A surface that mixes greasy side chains, charges and exposed loop backbone poses a chemical problem: a binder must cover the nonpolar parts without stranding the polar ones. Here that surface belongs to shikimate kinase from an unclassified Candidatus Omnitrophota bacterium, and the binder is an 86-residue minibinder. All structures and outcomes are computed predictions about the interface, not measurements.

Target, possibly one domain of the enzyme: MTKNNIYLTGMMGSGKSVTGKALAVMLDYGFLDLDQEIEKREGRSITGIFAVEGESYFRDVETAVLKWASNLEKHVFSTGGGIVLRDENVGLMRRTGKVILLEASPEVLWERVCRDKNRPLLQTPDPKSSLEKILDGRRARYKATCDYSVMTDDLTAEAAAKNILTLIK

Starting binder: QPLTREEKKEKALELLEQFEKFQDAMRKLIEEEIAKEFRQVAENNGGKITKKDILKVFESLEDFYDMLEFVQELYIQQLNEIEKSN

In silico complex, binder last:
């Protein structure tokens, strides 16, 4: 039995949160960001969870929060970039709603995550290469796990949300 | 030379501290932009703020949130490398 939920997947810079909020308004659905829900329940940042507890603990918390979220109805969820890495998570999302991949080209993703004027704030050598490596490691998984995808390169959040409405009807 | 468990924890906490400083700096910038955007919307609309105005403000902040998410992922990858090092 589907719960008519919508799960947005994709890289940082793909617009999951802003597109998800626009879509929720259009559908008169609730909206939740699952990474924010994890931080709320844990009382600490995701980076803090990884630093103190490690990846396995974080993924268990992520799956637990997703199980809770999947029992809601008529919600749009923005999901963490790695939520698709665990088969159990993908199964939960597909059984309780539709998984929509938000895509963008590597160039557009880079522009969205780091404007030239903000580049001095980064203390990591070659951050563009790091972004591309993350994308390359996840692209096949994102594609294999979604029901639909939207290329957002030339779209506003509102336009992307309208495209999603067309796809899910 | 492999790191001991205590050395791994120490490096992980150092990375966390660096991320928290970045996060605090970004939160301050976001708070200033929120105040500016809502002040501008209120001035333009005679004090009336709609759902569409709120959504537009959040869209204008997406650059900051995207950068924060990217930097967090970079730190998480470093933390995972430390945990897996032997």
């Amino acid at each position: 039995m589907t719960k008519n939920n919508i799960y947005l997947t994709g890289m940082m810079g793909s617009g999951k949160s802003v597109t998800g909020k626009a879509l929720a308004v259009m559908l008169d659905y609730g909206f939740l960001d699952l990474d924010q829900e994890i931080e709320k329940r844990e009382g600490r940042s995701i980076t803090g969870i990884f630093a103190v507890e490690g990846e396995s603990y974080f993924r268990d918390v992520e799956t637990a929060v997703l199980k809770w979220a999947s029992n809601l109805e008529k919600h749009v969820f923005s999901t963490g970039g790695g939520i698709v890495l665990r088969d159990e998570n993908v199964g939960l999302m597909r059984r309780t709603g539709k998984v929509i991949l938000l895509e963008a080209s590597p160039e557009v993703l880079w522009e969205r995550v780091c404007r030239d004027k903000n580049r001095p704030l980064l203390q990591t050598p070659d951050p563009k290469s790091s972004l591309e490596k993350i994308l390359d490691g996840r692209r096949a998984r994102y594609k294999a796990t979604c029901d639909y995808s939207v290329m957002t390169d030339d779209l506003t959040a509102e336009a992307a949300a309208k495209n999603i409405l067309t796809l899910i009807k | 030379q492999p790191l001991t468990r205590e050395e791994k924890k120490e490096k992980a906490l150092e990375l966390l501290e660096q991320f928290e400083k970045f996060q605090d700096a970004m939160r301050k910038l976001i708070e200033e932009e929120i105040a500016k955007e809502f002040r501008q919307v209120a001035e333009n609309n005679g004090g009336k703020i709609t759902k569409k105005d709120i959504l537009k403000v959040f869209e204008s902040l997406e650059d900051f949130y995207d950068m924060l998410e990217f930097v967090q992922e970079l730190y998480i990858q470093q933390l995972n490398e430390i945990e897996k090092s032997n």

The binder's second helix supplies most contacts, with its first helix alongside. Each variant is made from the reference, the best design so far, and edits always name binder residues.

Problem: Would swapping the reference for K52L+S60K improve predicted binding?

Solution: No, it is a setback. Neither second-helix position holds the target steadily, before or after. Elsewhere, binder F22 gains packing on target P120 and L122 while M67 leaves target N118, so the effect may be indirect.

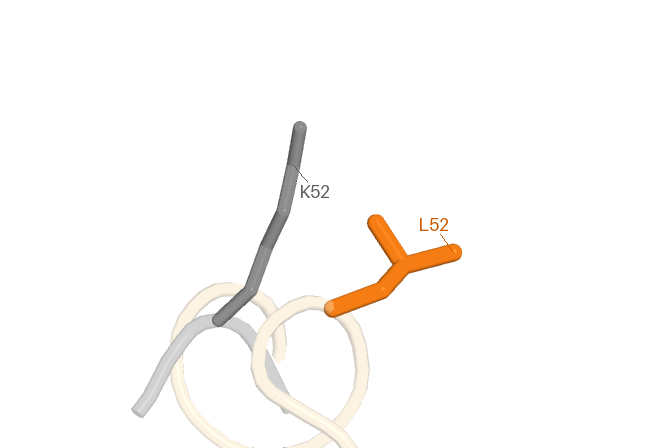
K52L, with the old binder laid onto the new pose and no target residue near enough to draw; close-ups show old side chains gray, new ones orange and target residues blue. Each close-up shows one of several predicted models, with close polar atoms joined by dashes; a bond that most other predictions lack is treated as absent in the text.

Problem: A colleague expects L16Q+K52R+L74K+L79Q to bind more poorly than the reference. Do the predictions agree?

Solution: Yes, far more poorly, with no reliable pose. Binder L16 and L79 had covered the target's T47–A51 patch, and L74 lay against target T124. Making these leucines polar plausibly spoils that packing.

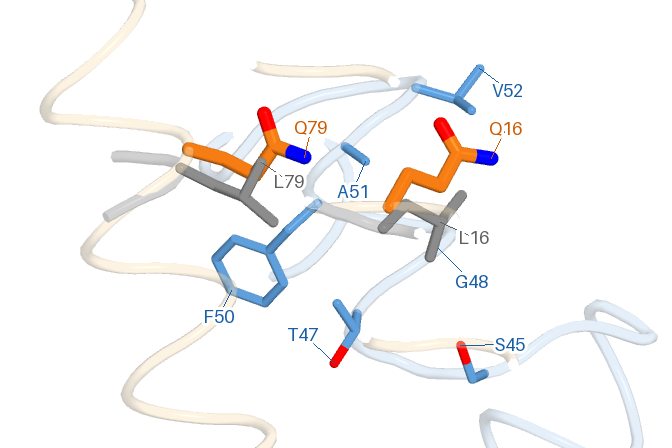
L16Q and L79Q near target T47, F50 and A51, with the variant laid onto the earlier pose.

Problem: A12M+F58E+Q77M+E83K would impair predicted recognition. True?

Solution: True. The methionines keep their predecessors' partners, target A51 and I134, and position 58 still has no steady contact. Lysine 83 loses the hydrogen bond to the target's E55 backbone, and binder N80 leaves target F50 and E55, suggesting that this end of the second helix loosens.

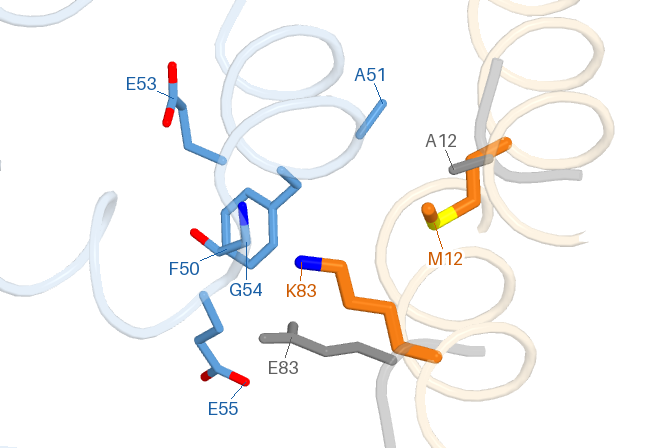
E83K and A12M near target F50, A51 and E55.

Problem: Does F58D+Q72Y reduce predicted affinity?

Solution: Yes, sharply, and the pose becomes uncertain. Binder Q72 had hydrogen-bonded to target T47, where a tyrosine ring may fit poorly. F58 had no steady target contact, but aspartate could weaken its helix.

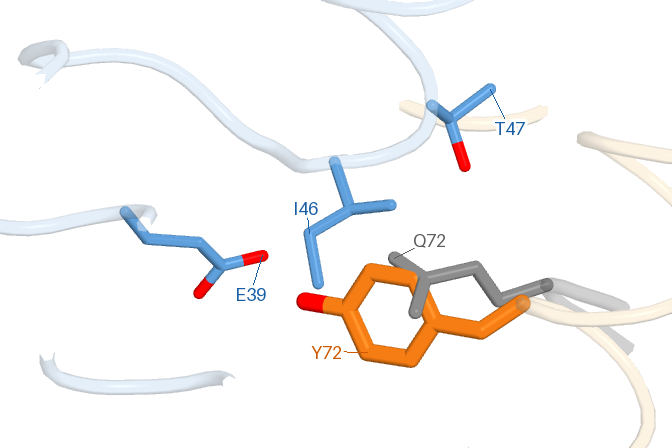
Q72Y near target E39, I46 and T47, with the variant laid onto the earlier pose.

Problem: Would E59M+E69W+E83H+K84H improve on the reference's modelled binding?

Solution: No, it is a large setback, without a trustworthy pose. Binder E59 and K84 only grazed the target, but E83 bonded to its backbone, and E69 packed on target M12 and paired with K16. Tryptophan removes a like-charge clash with target D35, yet puts a large ring in a charged spot.

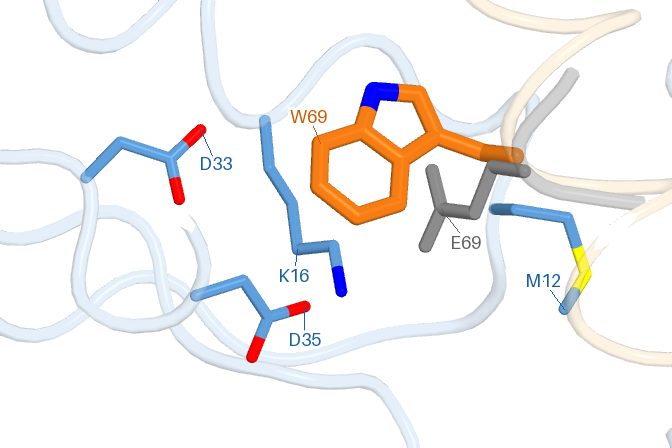
E69W near target M12, K16 and D35.

Problem: Is my colleague right that K56R+M67H should bind more poorly in the model?

Solution: No, predicted binding is comparable, and the reference stays. Position 56 makes no steady contact either way. Histidine 67 trades packing on target N118, L121 and L122 for packing on R119 and hydrogen bonds to the V113 and P120 backbone, apparently an even exchange.

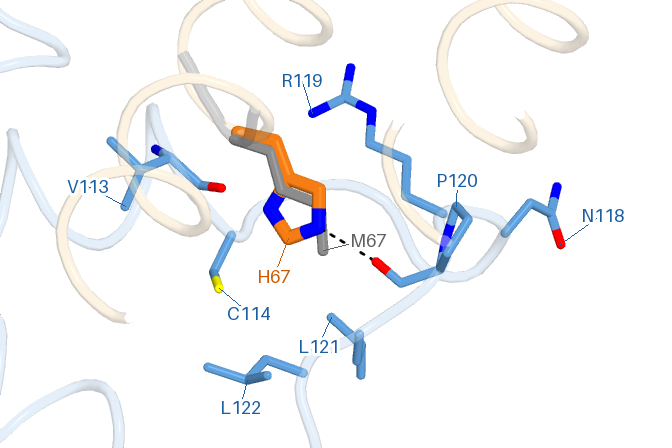
M67H beside target V113 and the N118–L122 loop.

Problem: F19Y+M67N would impair modelled recognition. True?

Solution: True, severely. Tyrosine 19 packs on target T47 as phenylalanine did. Asparagine 67 gives up methionine's loop contacts, bonds to the target's V113 backbone and packs on P120. Since histidine made a similar exchange harmlessly, the contacts do not explain this drop.

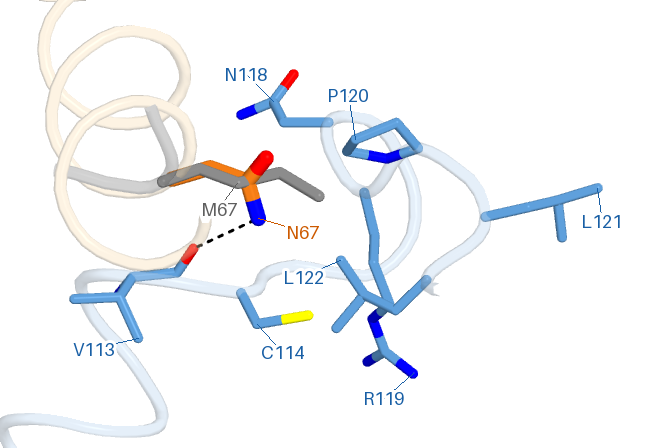
M67N beside target V113 and the N118–L122 loop.

Problem: Does E62L+K84R lower computed affinity?

Solution: Yes, greatly. Leucine 62 still packs on target V18, and arginine 84 gains a salt bridge to target E55, while binder E69 loses its bridge to target K16. That trade does not clearly account for so large a loss.

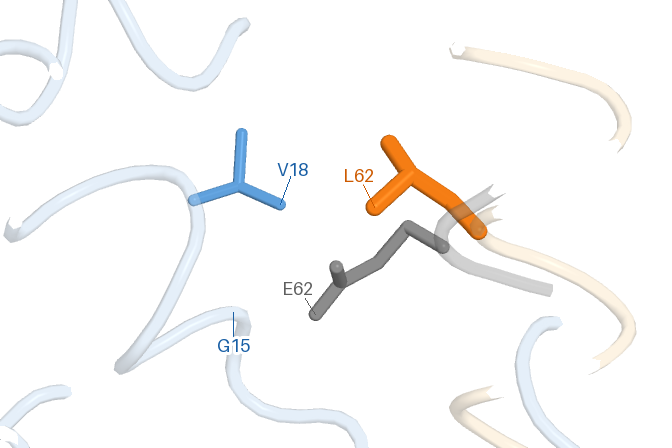
E62L near target G15 and V18.

Problem: Would swapping in A12R+D63G+L79I+E83R improve predicted binding?

Solution: Yes, and this variant becomes the reference. Arginine 12 replaces simple packing on target A51 with a hydrogen bond to its backbone. Arginine 83 bonds to the target's F50 and A51 backbone instead of E55's. Exposed carbonyls at a helix end suit such long, positive donors. Isoleucine 79 keeps the packing on target F50 and A51, and glycine 63 only brushes the target, as aspartate did. No edit can be credited alone.

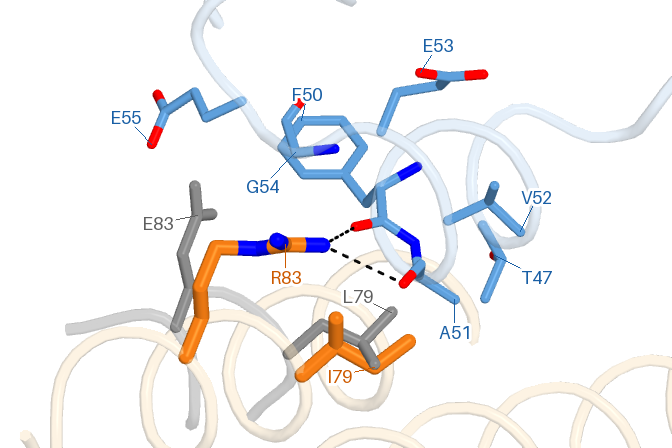
E83R and L79I near target F50, A51 and G54.

Problem: My colleague thinks E73N+I76T will bind more poorly than this reference. Is that the prediction?

Solution: Yes, by a wide margin. Short, neutral asparagine 73 still touches target M12 but loses I134 and the salt bridge to R138. Threonine 76 keeps target F50 and hydrogen-bonds to T47, which binder Q72 releases. The lost charge pair and smaller nonpolar surface are plausible causes.

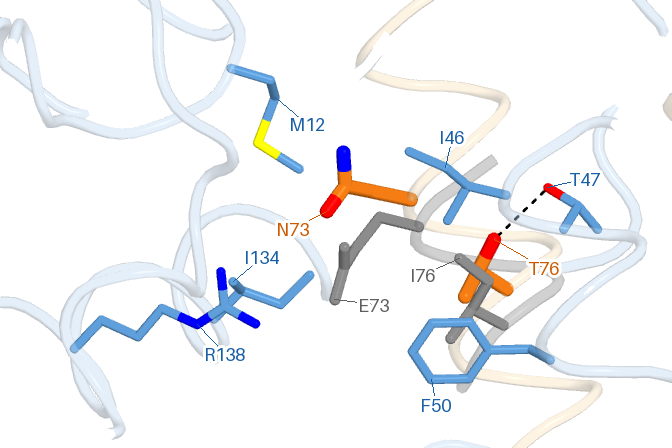
E73N and I76T near target M12, T47, F50 and R138.

Problem: M26I+E59A+D66Y+F70W would impair predicted recognition. True?

Solution: Not true; it stays steady, and the reference stands. Tryptophan 70 occupies phenylalanine's hydrophobic pocket among target M12, V113 and L131, adding a hydrogen bond to the L109 backbone. Tyrosine 66 loses the bond to target G13 but packs on G15 and R112. Positions 26 and 59 give up their light touch on target L121 and packing on V18, respectively.

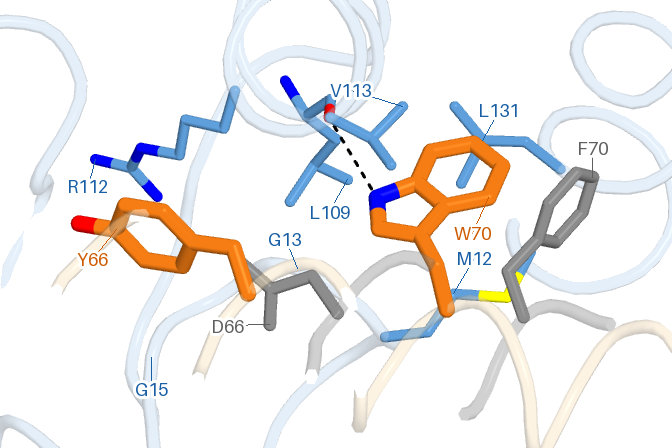
F70W and D66Y near target M12, G13, L109 and V113.

Problem: Does E62F+I76L reduce modelled affinity?

Solution: No, it is about unchanged, so neither edit is kept. Phenylalanine 62 spreads from target V18 onto G15, R112 and A157, and leucine 76 adds I46 to T47 and F50. Other contacts slip, including binder D66 on target V113, perhaps offsetting the extra packing.

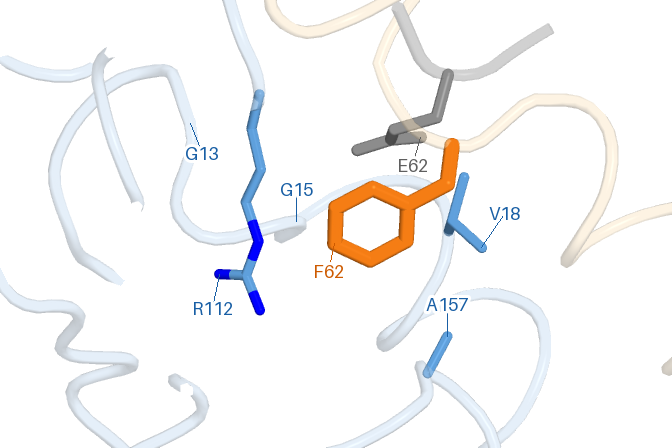
E62F near target G15, V18, R112 and A157.

Problem: Would F19G+F58V+F70V+I76V improve on the reference's predicted binding?

Solution: No, it is a major setback. Glycine 19 and valine 76 both lose target T47, and valine 70 no longer reaches target L122, P127, S130 or I134. Valine 58 adds target V18 and A22, but the shrunken side chains probably leave too much unfilled.

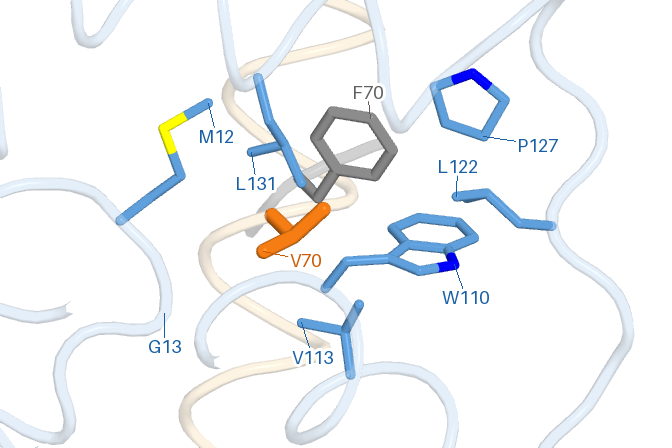
F70V near target M12, V113, P127 and L131.

Problem: Is L55M+D66Y+I76F+I79G expected to bind more poorly, as my colleague suspects?

Solution: Yes, much more poorly, with no dependable pose. Binder L55 had packed on target K21 and A22. D66Y was tolerated in other company, so suspicion falls more on the target's F50 patch: phenylalanine 76 may crowd it, while glycine 79 strips packing and may weaken the helix.

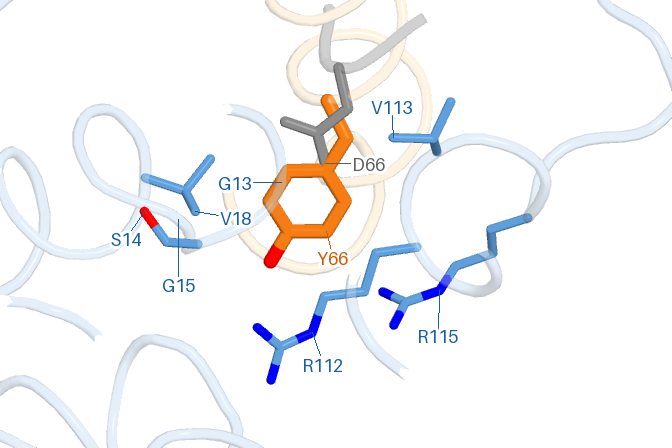
D66Y near target G13, G15 and R112.

Problem: E59K+G63D+M67Q+E73K would impair computed recognition. True?

Solution: True, badly, and no convincing pose emerges. Lysine 73 would face target R138 with a like charge, a likely cost. The variant also alters residues that packed on target V18 (E59) and C114 and N118 (M67), and restores aspartate 63, so blame cannot be isolated.

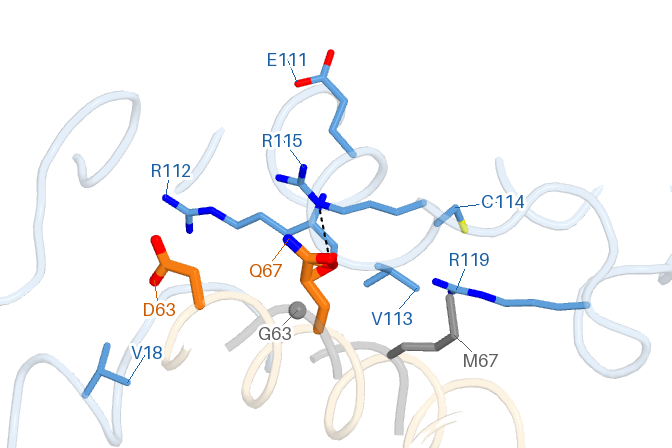
M67Q and G63D near target R112, V113 and C114.

Problem: Does F22Y+F58K+Q72M+R83V lower predicted affinity?

Solution: Yes, steeply, leaving the pose unresolved. Valine 83 cannot make arginine's bonds to the target backbone, nor methionine 72 replace glutamine's bond to target T47. Lysine 58 puts a like charge beside target K21, and tyrosine 22 adds a hydroxyl near target L121. Any could contribute.

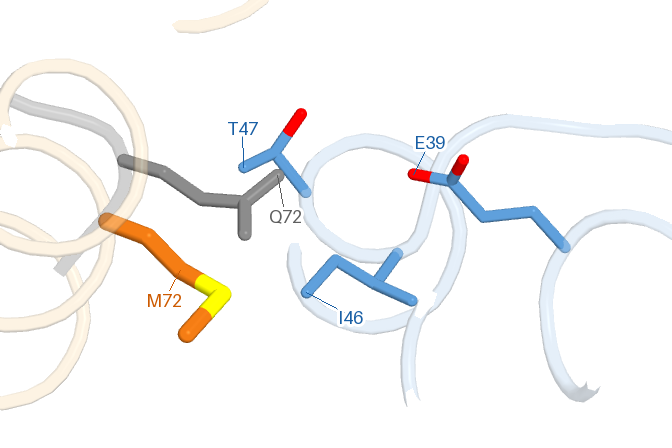
Q72M near target E39, I46 and T47, with the variant laid onto the earlier pose.

Problem: Would swapping in L16V+D66S improve modelled binding?

Solution: Yes, and it becomes the reference. Valine 16 keeps target T47 and G48 but releases A51. Serine 66 leaves target G13 and V113 for R112. On the first helix, E20 and Q23 gain hydrogen bonds to target S45 and E39. Smaller side chains may let the binder settle differently, though neither edit is tested alone.

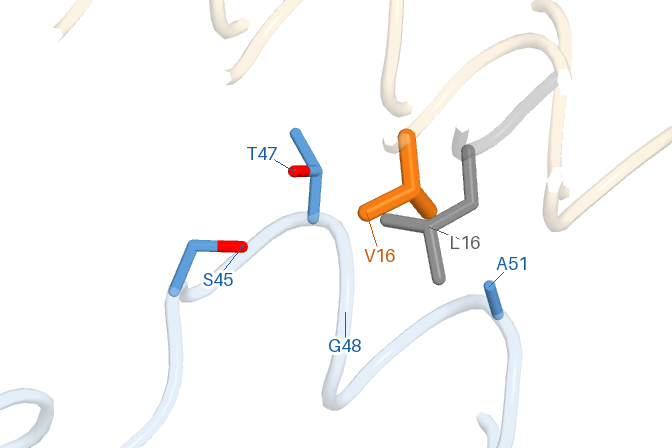
L16V near target T47, G48 and A51.

Problem: My colleague expects E20N+Q23E+K51P+E59P to bind more poorly. Does the model agree?

Solution: Yes, far more poorly. Positions 20 and 23 lose their bonds to target S45 and E39, the latter now an acid like its former partner. The prolines lose target V25, T156 and A157, and probably distort the second helix, whose L55 leaves target A22 and V25.

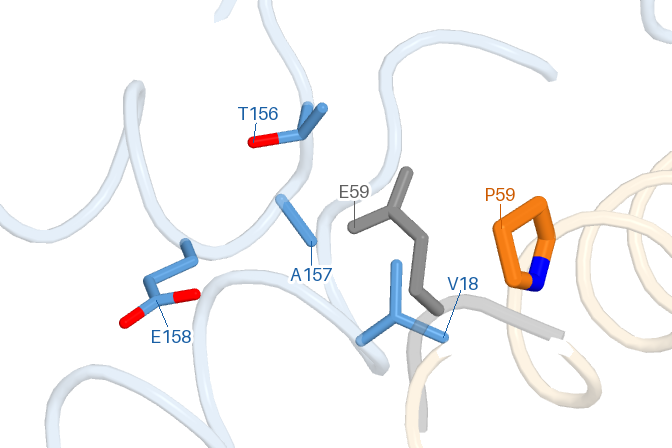
E59P near target T156, A157 and E158.

The best design by prediction carries A12R+L16V+D63G+D66S+L79I+E83R, and its modelled interface is confident.

Final binder: QPLTREEKKEKRLELVEQFEKFQDAMRKLIEEEIAKEFRQVAENNGGKITKKDILKVFESLEGFYSMLEFVQELYIQQINEIRKSN

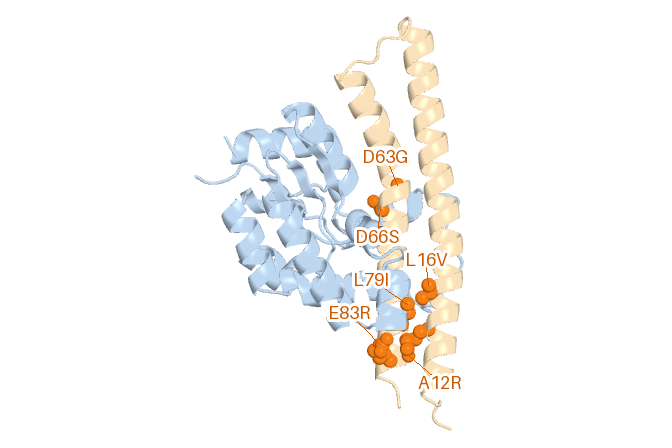
The final complex, target pale blue and binder pale orange, with side chains that differ from the start as orange spheres.

What does this target want? The predictions favor a large aromatic at binder position 70, in the pocket of target M12, V113 and L131, and glutamate at 73 to pair with target R138. The target's T47–A51 patch suits nonpolar side chains: valine at 16, phenylalanine at 19, and isoleucine or leucine at 76 and 79. Arginines at 12 and 83 reach its exposed backbone. The best design also keeps methionine at 67, where histidine is tolerated, small residues at 63 and 66, and polar partners at 20 and 23 for target S45 and E39.

The predictions argue against shrinking position 70, making the leucine-like contacts polar, removing the negative charge at 73 and putting proline in the second helix. Because edits always came in groups, each single-position preference remains an inference.